Target, a putative adenylate kinase from Methanobacteriales: MSKNPKIIFITGTPGVGKSTIAIKLNEILSKKYNSVLFKLNEIAISNDLILGEDLEKGYKILNLPKIDEKLKELIKFNTSHNLMKIAIVEGHTSHFLSNPDKIIVLRLNPETLKERLEKRDYFLSKINDNLEVEALAICSSESYDLHGEKVNELDTTNLSIEDVVNKCLEIIIDDIHYPVGNIDFMEWFLK

Starting design, a 64-residue minibinder: MTLKEFFERLAETADPPERFLLQQLLDYFSRRGIEEVDEDIEEIVRSVLETFDRLRERRKLKIS

Backbone model:
């Protein structure tokens, strides 16, 4: 019996496709491994861990320390009772949680991200904030500050869902490392 | 002042995420053949830092 599951965080700017990638990745992994997908927004909602809302920008304010506690409980439960071997934790703030084995930051060209965000029911200021967050690599810099070399960075621009998932499998199963710092969208911000 | 000297000065008082950003900016200008900092580049870099710090501050509110 494996004593510790491999814990993978998937993060990135809202709109880059984290949920789609995480769902497909878990479908593939569950065929050979007992994997479970944890979505942070669902944990927050189900456990009343939303502290409030920034009405100007439409952001939800999350109780991340309590979400981290609850996540650790769920991982322990699933390891013991369901023999889980891989935990996939998806959310744009997942990198603020503790003790991953690996983190995957999904990146997306800000022009493509803009097209995706415009299809959502977002305030314009929220769209602009997310584009700037992506262009300045904020999720990557936050992830690296907290977790160092556990962080992998993938440019998903012009890649199919299958291509991105295959790169995630390389990271998780084959221990391939895609270091932070090789994806540059600064030109979008500076024009 | 050289591009490298300018960014080394900024990094002296930067926290780790700011140092990450500064390295990205250094690489960006270096790839475009810029070797020296003028007033325009200095203003661009400070504007990027200001925006970066503002966005991080807003994100701290989401983390409490």
């Amino acid at each position: 019996m494996s004593k510790n599951p491999k814990i993978i965080f998937i993060t990135g700017t809202p709109g880059v496709g984290k949920s789609t990638i995480a769902i497909k990745l878990n479908e593939i992994l569950s065929k050979k491994y007992n994997s479970v997908l944890f979505k942070l927004n669902e944990i927050a909602i189900s456990n009343d861990l939303i502290l409030g809302e920034d009405l100007e920008k439409g952001y939800k304010i999350l109780n991340l320390p309590k979400i981290d506690e609850k996540l650790k409980e769920l991982i322990k439960f699933n390891t013991s009772h369901n023999l889980m071997k891989i935990a996939i934790v998806e959310g744009h703030t997942s990198h603020f949680l503790s003790n991953p084995d690996k983190i995957i930051v999904l990146r997306l060209n800000p022009e493509t991200l803009k097209e995706r965000l415009e299809k959502r029911d977002y305030f314009l200021s929220k769209i602009n904030d997310n584009l700037e967050v992506e262009a300045l690599a904020i999720c990557s810099s936050e992830s690296y500050d907290l977790h160092g070399e556990k962080v992998n960075e993938l440019d998903t621009t012009n890649l199919s869902i299958e291509d991105v998932v295959n790169k995630c499998l390389e990271i998780i199963i084959d221990d391939i490392h895609y270091p932070v710092g090789n994806i540059d969208f600064m030109e979008w911000f500076l024009k | 002042m050289t591009l490298k000297e300018f960014f080394e000065r900024l990094a002296e008082t930067a926290d780790p995420p700011e140092r990450f950003l500064l390295q990205q900016l250094l690489d960006y200008f270096s790839r475009r053949g810029i070797e020296e900092v003028d007033e325009d580049i200095e203003e661009i870099v400070r504007s990027v830092l200001e925006t970066f710090d503002r966005l991080r501050e807003r994100r701290k509110l989401k983390i409490s």

The site combines hydrophobic target residues (F96, V133, L136, I138, M186, F189, L190) with acidic ones (D129, E132, E142, D145, D184, E187), and the binder meets it mainly through helices 2 and 3. All structures and outcomes here are computed, not measured. Positions refer to the binder, and names such as F96 to the target unless marked otherwise. Each round starts from the parent, the best design so far, which only an improvement replaces.

In round 1, Y to W at position 28 and R to Y at position 32 are predicted to weaken binding. The larger ring at 28 still lies against M186, E187 and L190, but position 32 gives up its salt bridge to E187, a possible cost.

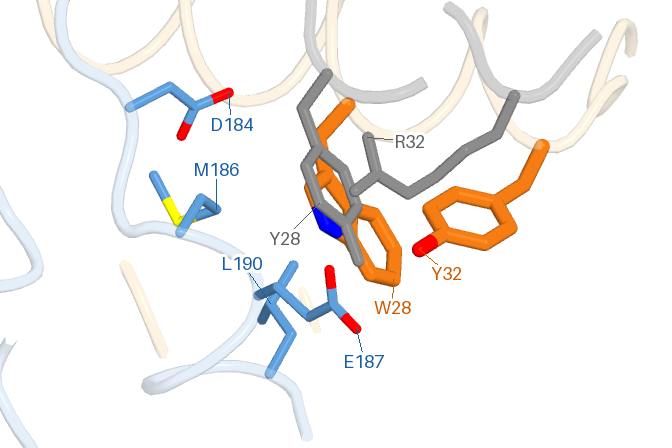
Y to W at 28 and R to Y at 32 (old side chains gray, new orange), with target D184, M186, E187 and L190 (blue). Only one of the repeated predictions is pictured each time, with dashes for its possible hydrogen bonds; the text goes by what most predictions agree on, which may be fewer bonds.

Round 2 pairs R to Y at position 32 with I to E at position 44, and predicted binding is on par with the parent. This tyrosine hydrogen-bonds to E187, while position 44 only grazes L190 with either side chain. The salt bridge therefore seems replaceable.

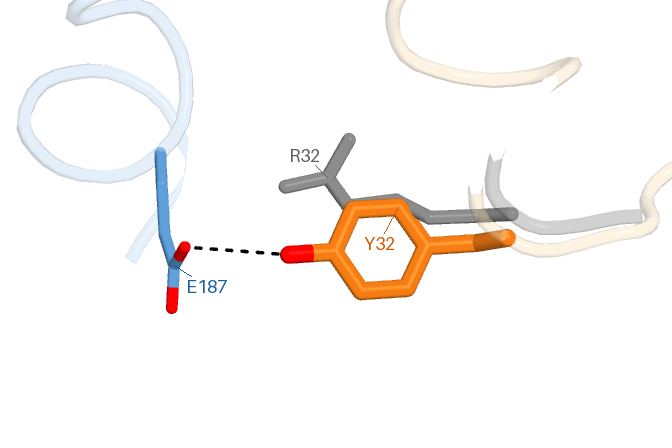
R to Y at 32, with target E187.

When round 3 introduces L to M at position 25 and L to F at position 55, the modelled complex is weaker. Position 25 stays on M186. The ring at 55 retains D129, E132 and V133 but loses I138, suggesting a poorer fit than leucine.

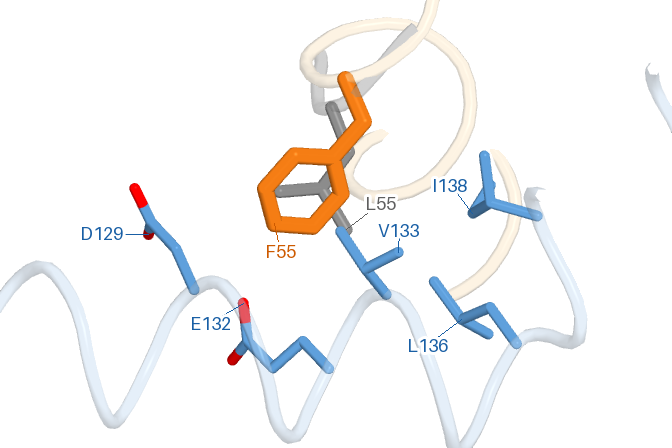
L to F at 55, with target D129, E132, V133 and I138.

For round 4, our model suggests that R to W at position 58 and L to I at position 61 hardly affect recognition. Tryptophan rests on Y59 and D129, shedding both a salt bridge to D129 and a like-charge approach to K57, which may cancel out. Position 61 remains peripheral.

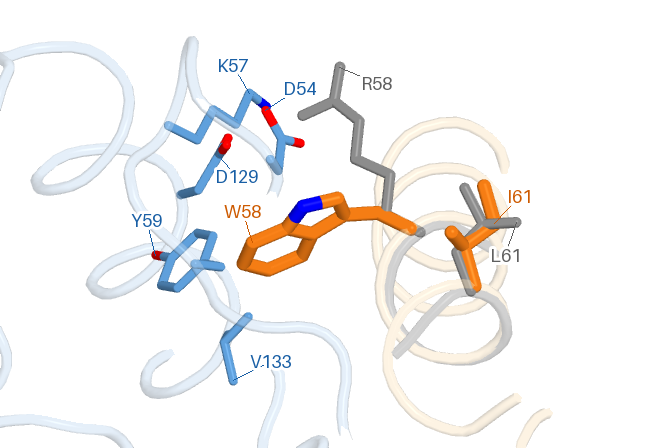
R to W at 58 and L to I at 61, with target K57, Y59 and D129.

In round 5, Y to F at position 28, F to L at position 52 and R to E at position 59 lower predicted affinity. Position 28 keeps its partners, but the smaller side chain at 52 loses L136. At 59, a salt bridge to E142 gives way to two neighboring acids, which probably repel.

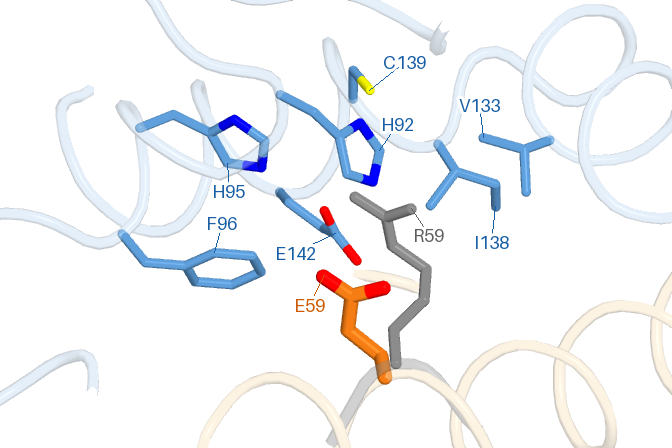
R to E at 59, with target F96, I138 and E142.

The round 6 variant, P to E at position 17 with L to I at position 25, is expected to bind more loosely than the parent. Glutamate places a negative charge beside D145, where proline simply packed, and isoleucine nearly loses M186. Either could be responsible.

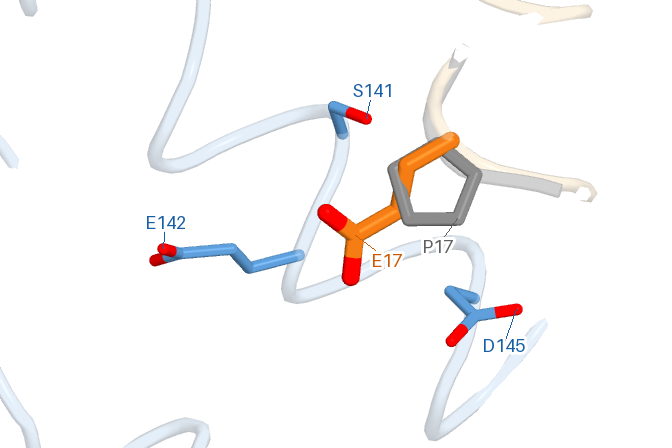
P to E at 17, with target S141, E142 and D145.

With R to K at position 58 and I to V at position 63 in round 7, the modelled complex is about as tight. Lysine still bridges to D129 near K57, and valine still meets L64 and F96, so both swaps preserve the local chemistry.

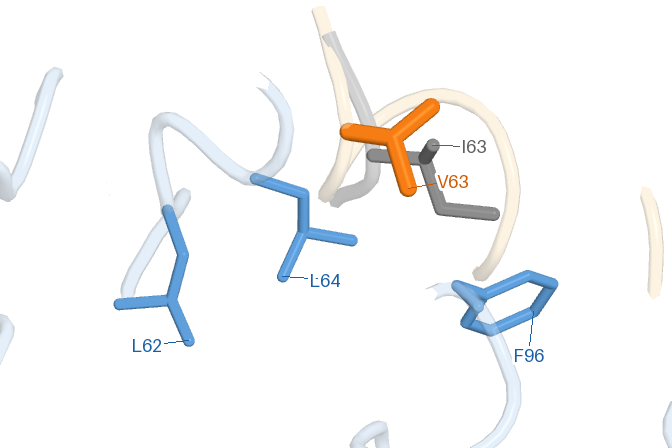
I to V at 63, with target L62, L64 and F96.

In round 8, the model suggests that L to V at position 55 and S to D at position 64 hinder recognition. Valine keeps I138 but appears too short to reach D129, E132 and V133. Aspartate loses the terminal serine's faint contacts around L62.

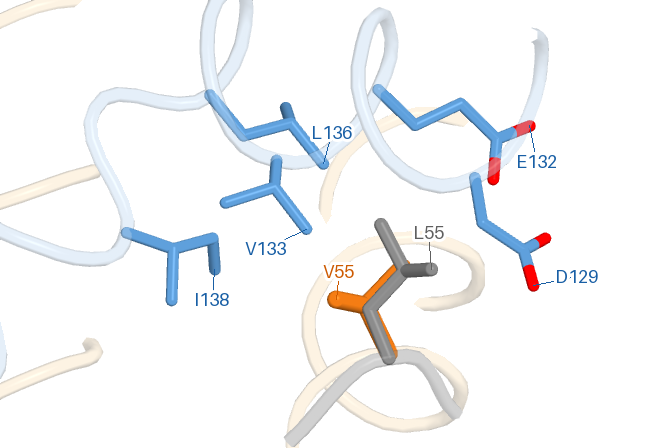
L to V at 55, with target D129, E132, V133 and I138.

In round 9, L to Q at position 21 and R to Y at position 59 weaken predicted binding. Glutamine hydrogen-bonds to the backbone of L136, a residue leucine only brushed. Tyrosine trades the E142 salt bridge for packing against F96 and V133. These contacts do not clearly explain the decline.

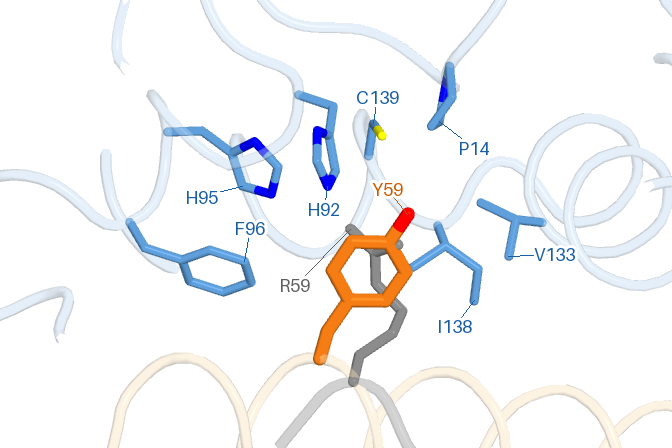
R to Y at 59, with target F96, V133 and I138.

Round 10 combines Q to L at position 24, R to N at position 32 and I to A at position 63, and is predicted to bind more tightly, becoming the parent. Position 24 stays in light contact, 32 loses its E187 salt bridge, and 63 leaves L64 and F96. The benefit may be indirect: binder F20, L21 and F29 now settle against target S140, L136 and L190, respectively. No single swap can be credited.

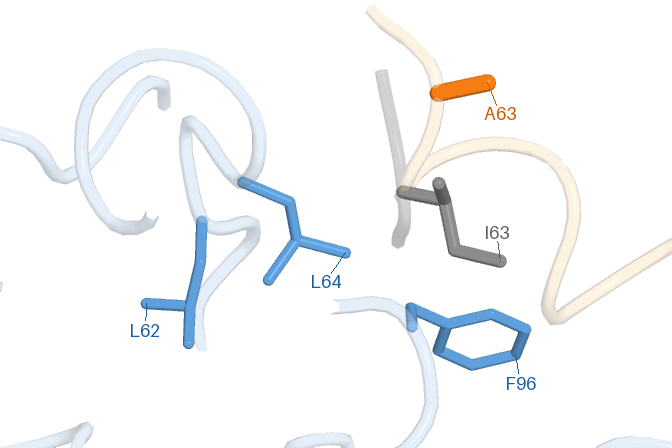
I to A at 63, with target L62, L64 and F96.

When round 11 introduces F to Y at position 52 and R to K at position 59, the modelled complex is much weaker. Tyrosine keeps L136 and I138 and adds a hydrogen bond to S141, while lysine keeps I138 and the E142 salt bridge. The contacts leave so large a loss unexplained.

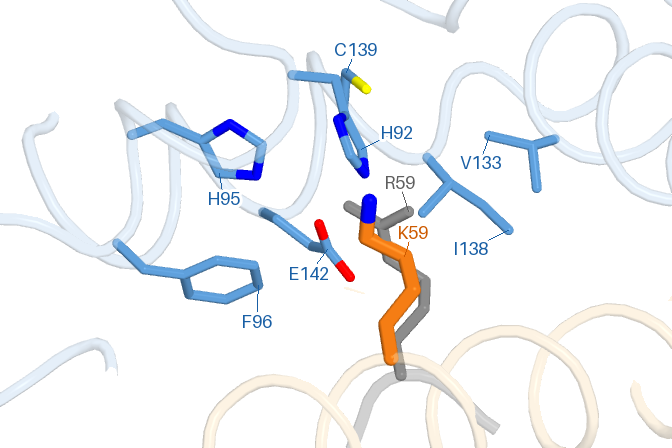
R to K at 59, with target F96, I138 and E142.

For round 12, our model suggests that F to Y at position 20 and R to M at position 59 enhance recognition, and both are kept. The ring at 20 stays on S141 and V180, exchanging S140 for A137 and G181. Methionine nestles among F96, V133, I138 and C139, while binder R56 takes over the E142 salt bridge. A flexible nonpolar chain may suit this patch better than a charge or round 9's bulky ring.

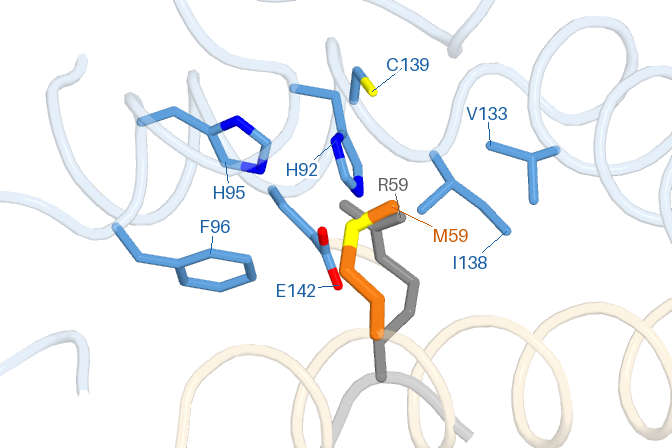
R to M at 59, with target F96, V133, I138, C139 and E142.

In round 13, R to Q at position 58 and L to R at position 61 strengthen predicted binding and carry forward. Glutamine stays against Y59, without the D129 salt bridge or the positive charge near K57. Position 61, previously marginal, now forms a salt bridge with D54 and a hydrogen bond to Y59, plausibly anchoring this end of the helix.

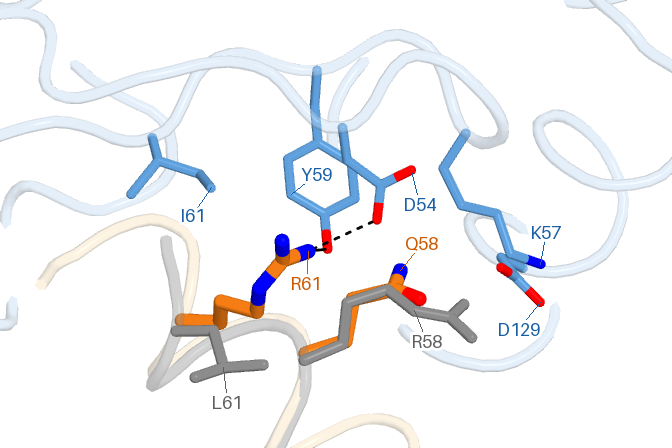
R to Q at 58 and L to R at 61, with target D54, K57, Y59 and D129.

The round 14 variant, L to M at position 24 with R to E at position 31, is expected to bind about as well as the parent. Methionine keeps M186 and exchanges D184 for A137. Position 31 loses its D184 salt bridge, which is either dispensable or offset elsewhere.

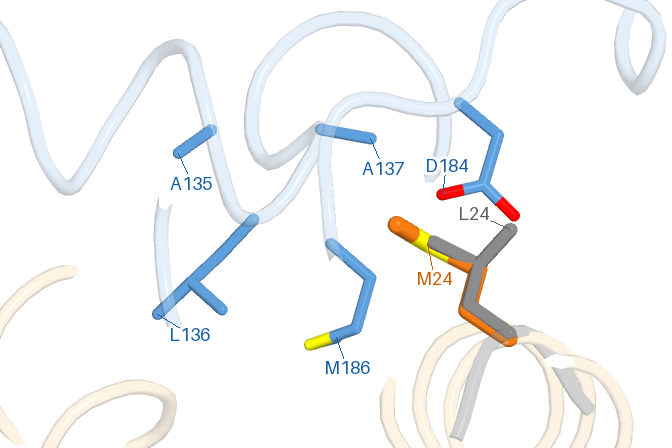
L to M at 24, with target A137, D184 and M186.

With V to Y at position 48 and L to K at position 55 in round 15, the modelled complex is far weaker. Tyrosine adds L190 and a backbone hydrogen bond to the existing F189 contact, and lysine gains salt bridges to D129 and E132. Burying a charge against V133 and I138 may outweigh these gains, and binder P16 and P17 also lose contacts.

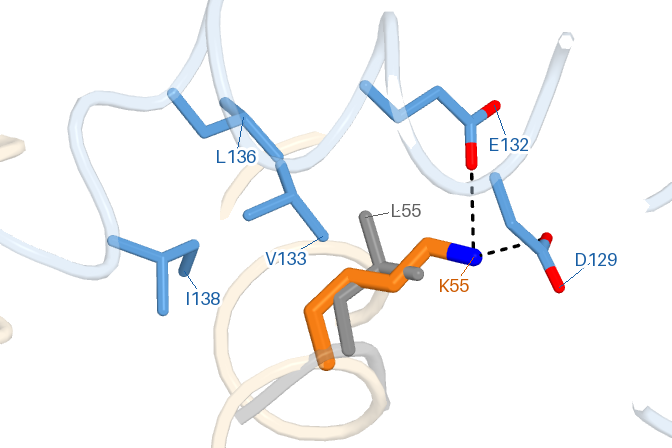
L to K at 55, with target D129, E132, V133 and I138.

In round 16, the model suggests that F to L at position 29 and Q to H at position 58 hinder recognition. Position 29 loses its slight touch on L190, and histidine only skims Y59, where glutamine packed. Binder L24 also slips from D184 and M186, hinting at a wider shift.

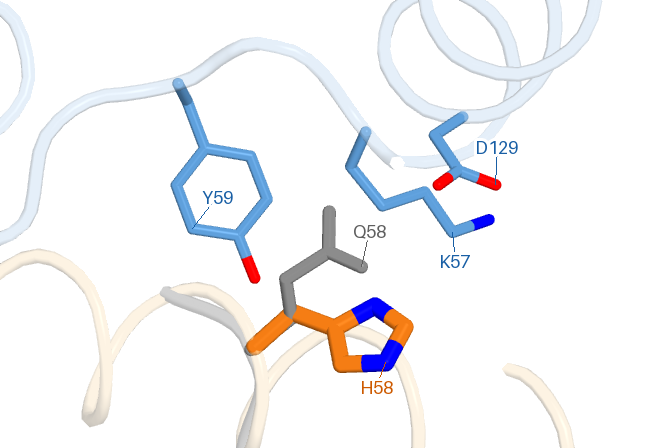
Q to H at 58, with target K57, Y59 and D129.

In round 17, F to R at position 52 and K to R at position 60 reduce predicted affinity. Position 60 stays on F96 and gains a salt bridge to E142, but position 52 largely loses L136 and I138, a hydrophobic surface that probably disfavors charge.

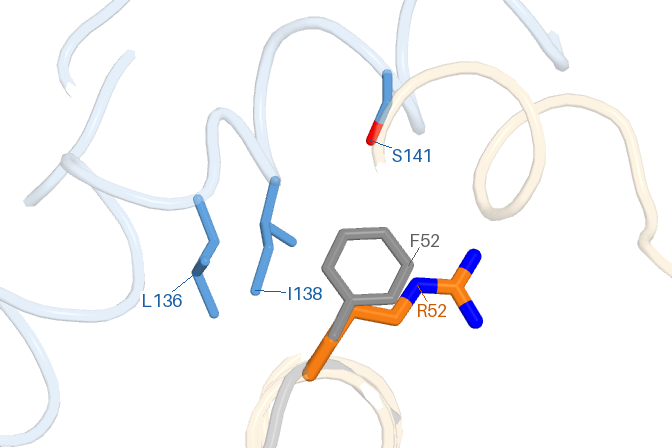
F to R at 52, with target L136, I138 and S141.

The best design comes from round 13, includes the swaps of rounds 10 and 12, and is predicted to bind far better than the start: MTLKEFFERLAETADPPERYLLQLLLDYFSRNGIEEVDEDIEEIVRSVLETFDRLREQMKRKAS

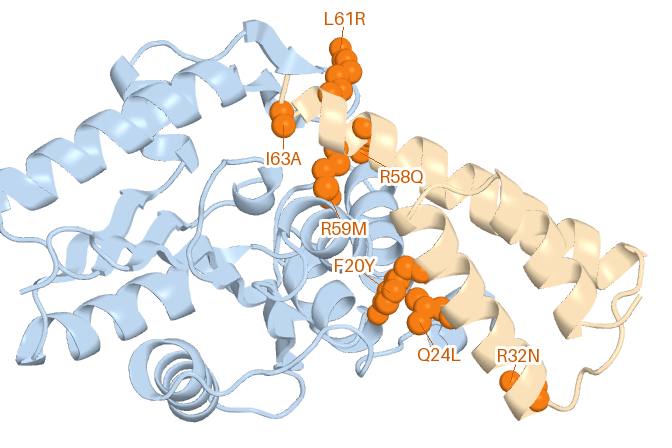
The final complex, with the target pale blue, the binder pale orange and side chains changed from the start as orange spheres.

The predictions favor a hydrophobic face on helix 3: binder F52 against target L136 and I138, binder L55 against V133 and I138, and binder M59 against F96 and I138. On helix 2, they favor tyrosine at 20 near V180, with leucine at 25 and tyrosine at 28 on M186. Arginines fit around this core, at 54, 56 and 61, pairing with target D129 and E132, E142, and D54, respectively.

Because swaps always come in groups, these preferences are inferences. Every variant altering position 25, 52 or 55 fares worse, as do those placing an acid at 17 or 59, beside D145 or E142. Salt bridges from 31, 32 and 58 appear expendable, and the predictions do not favor adding polar contacts at the expense of the hydrophobic core.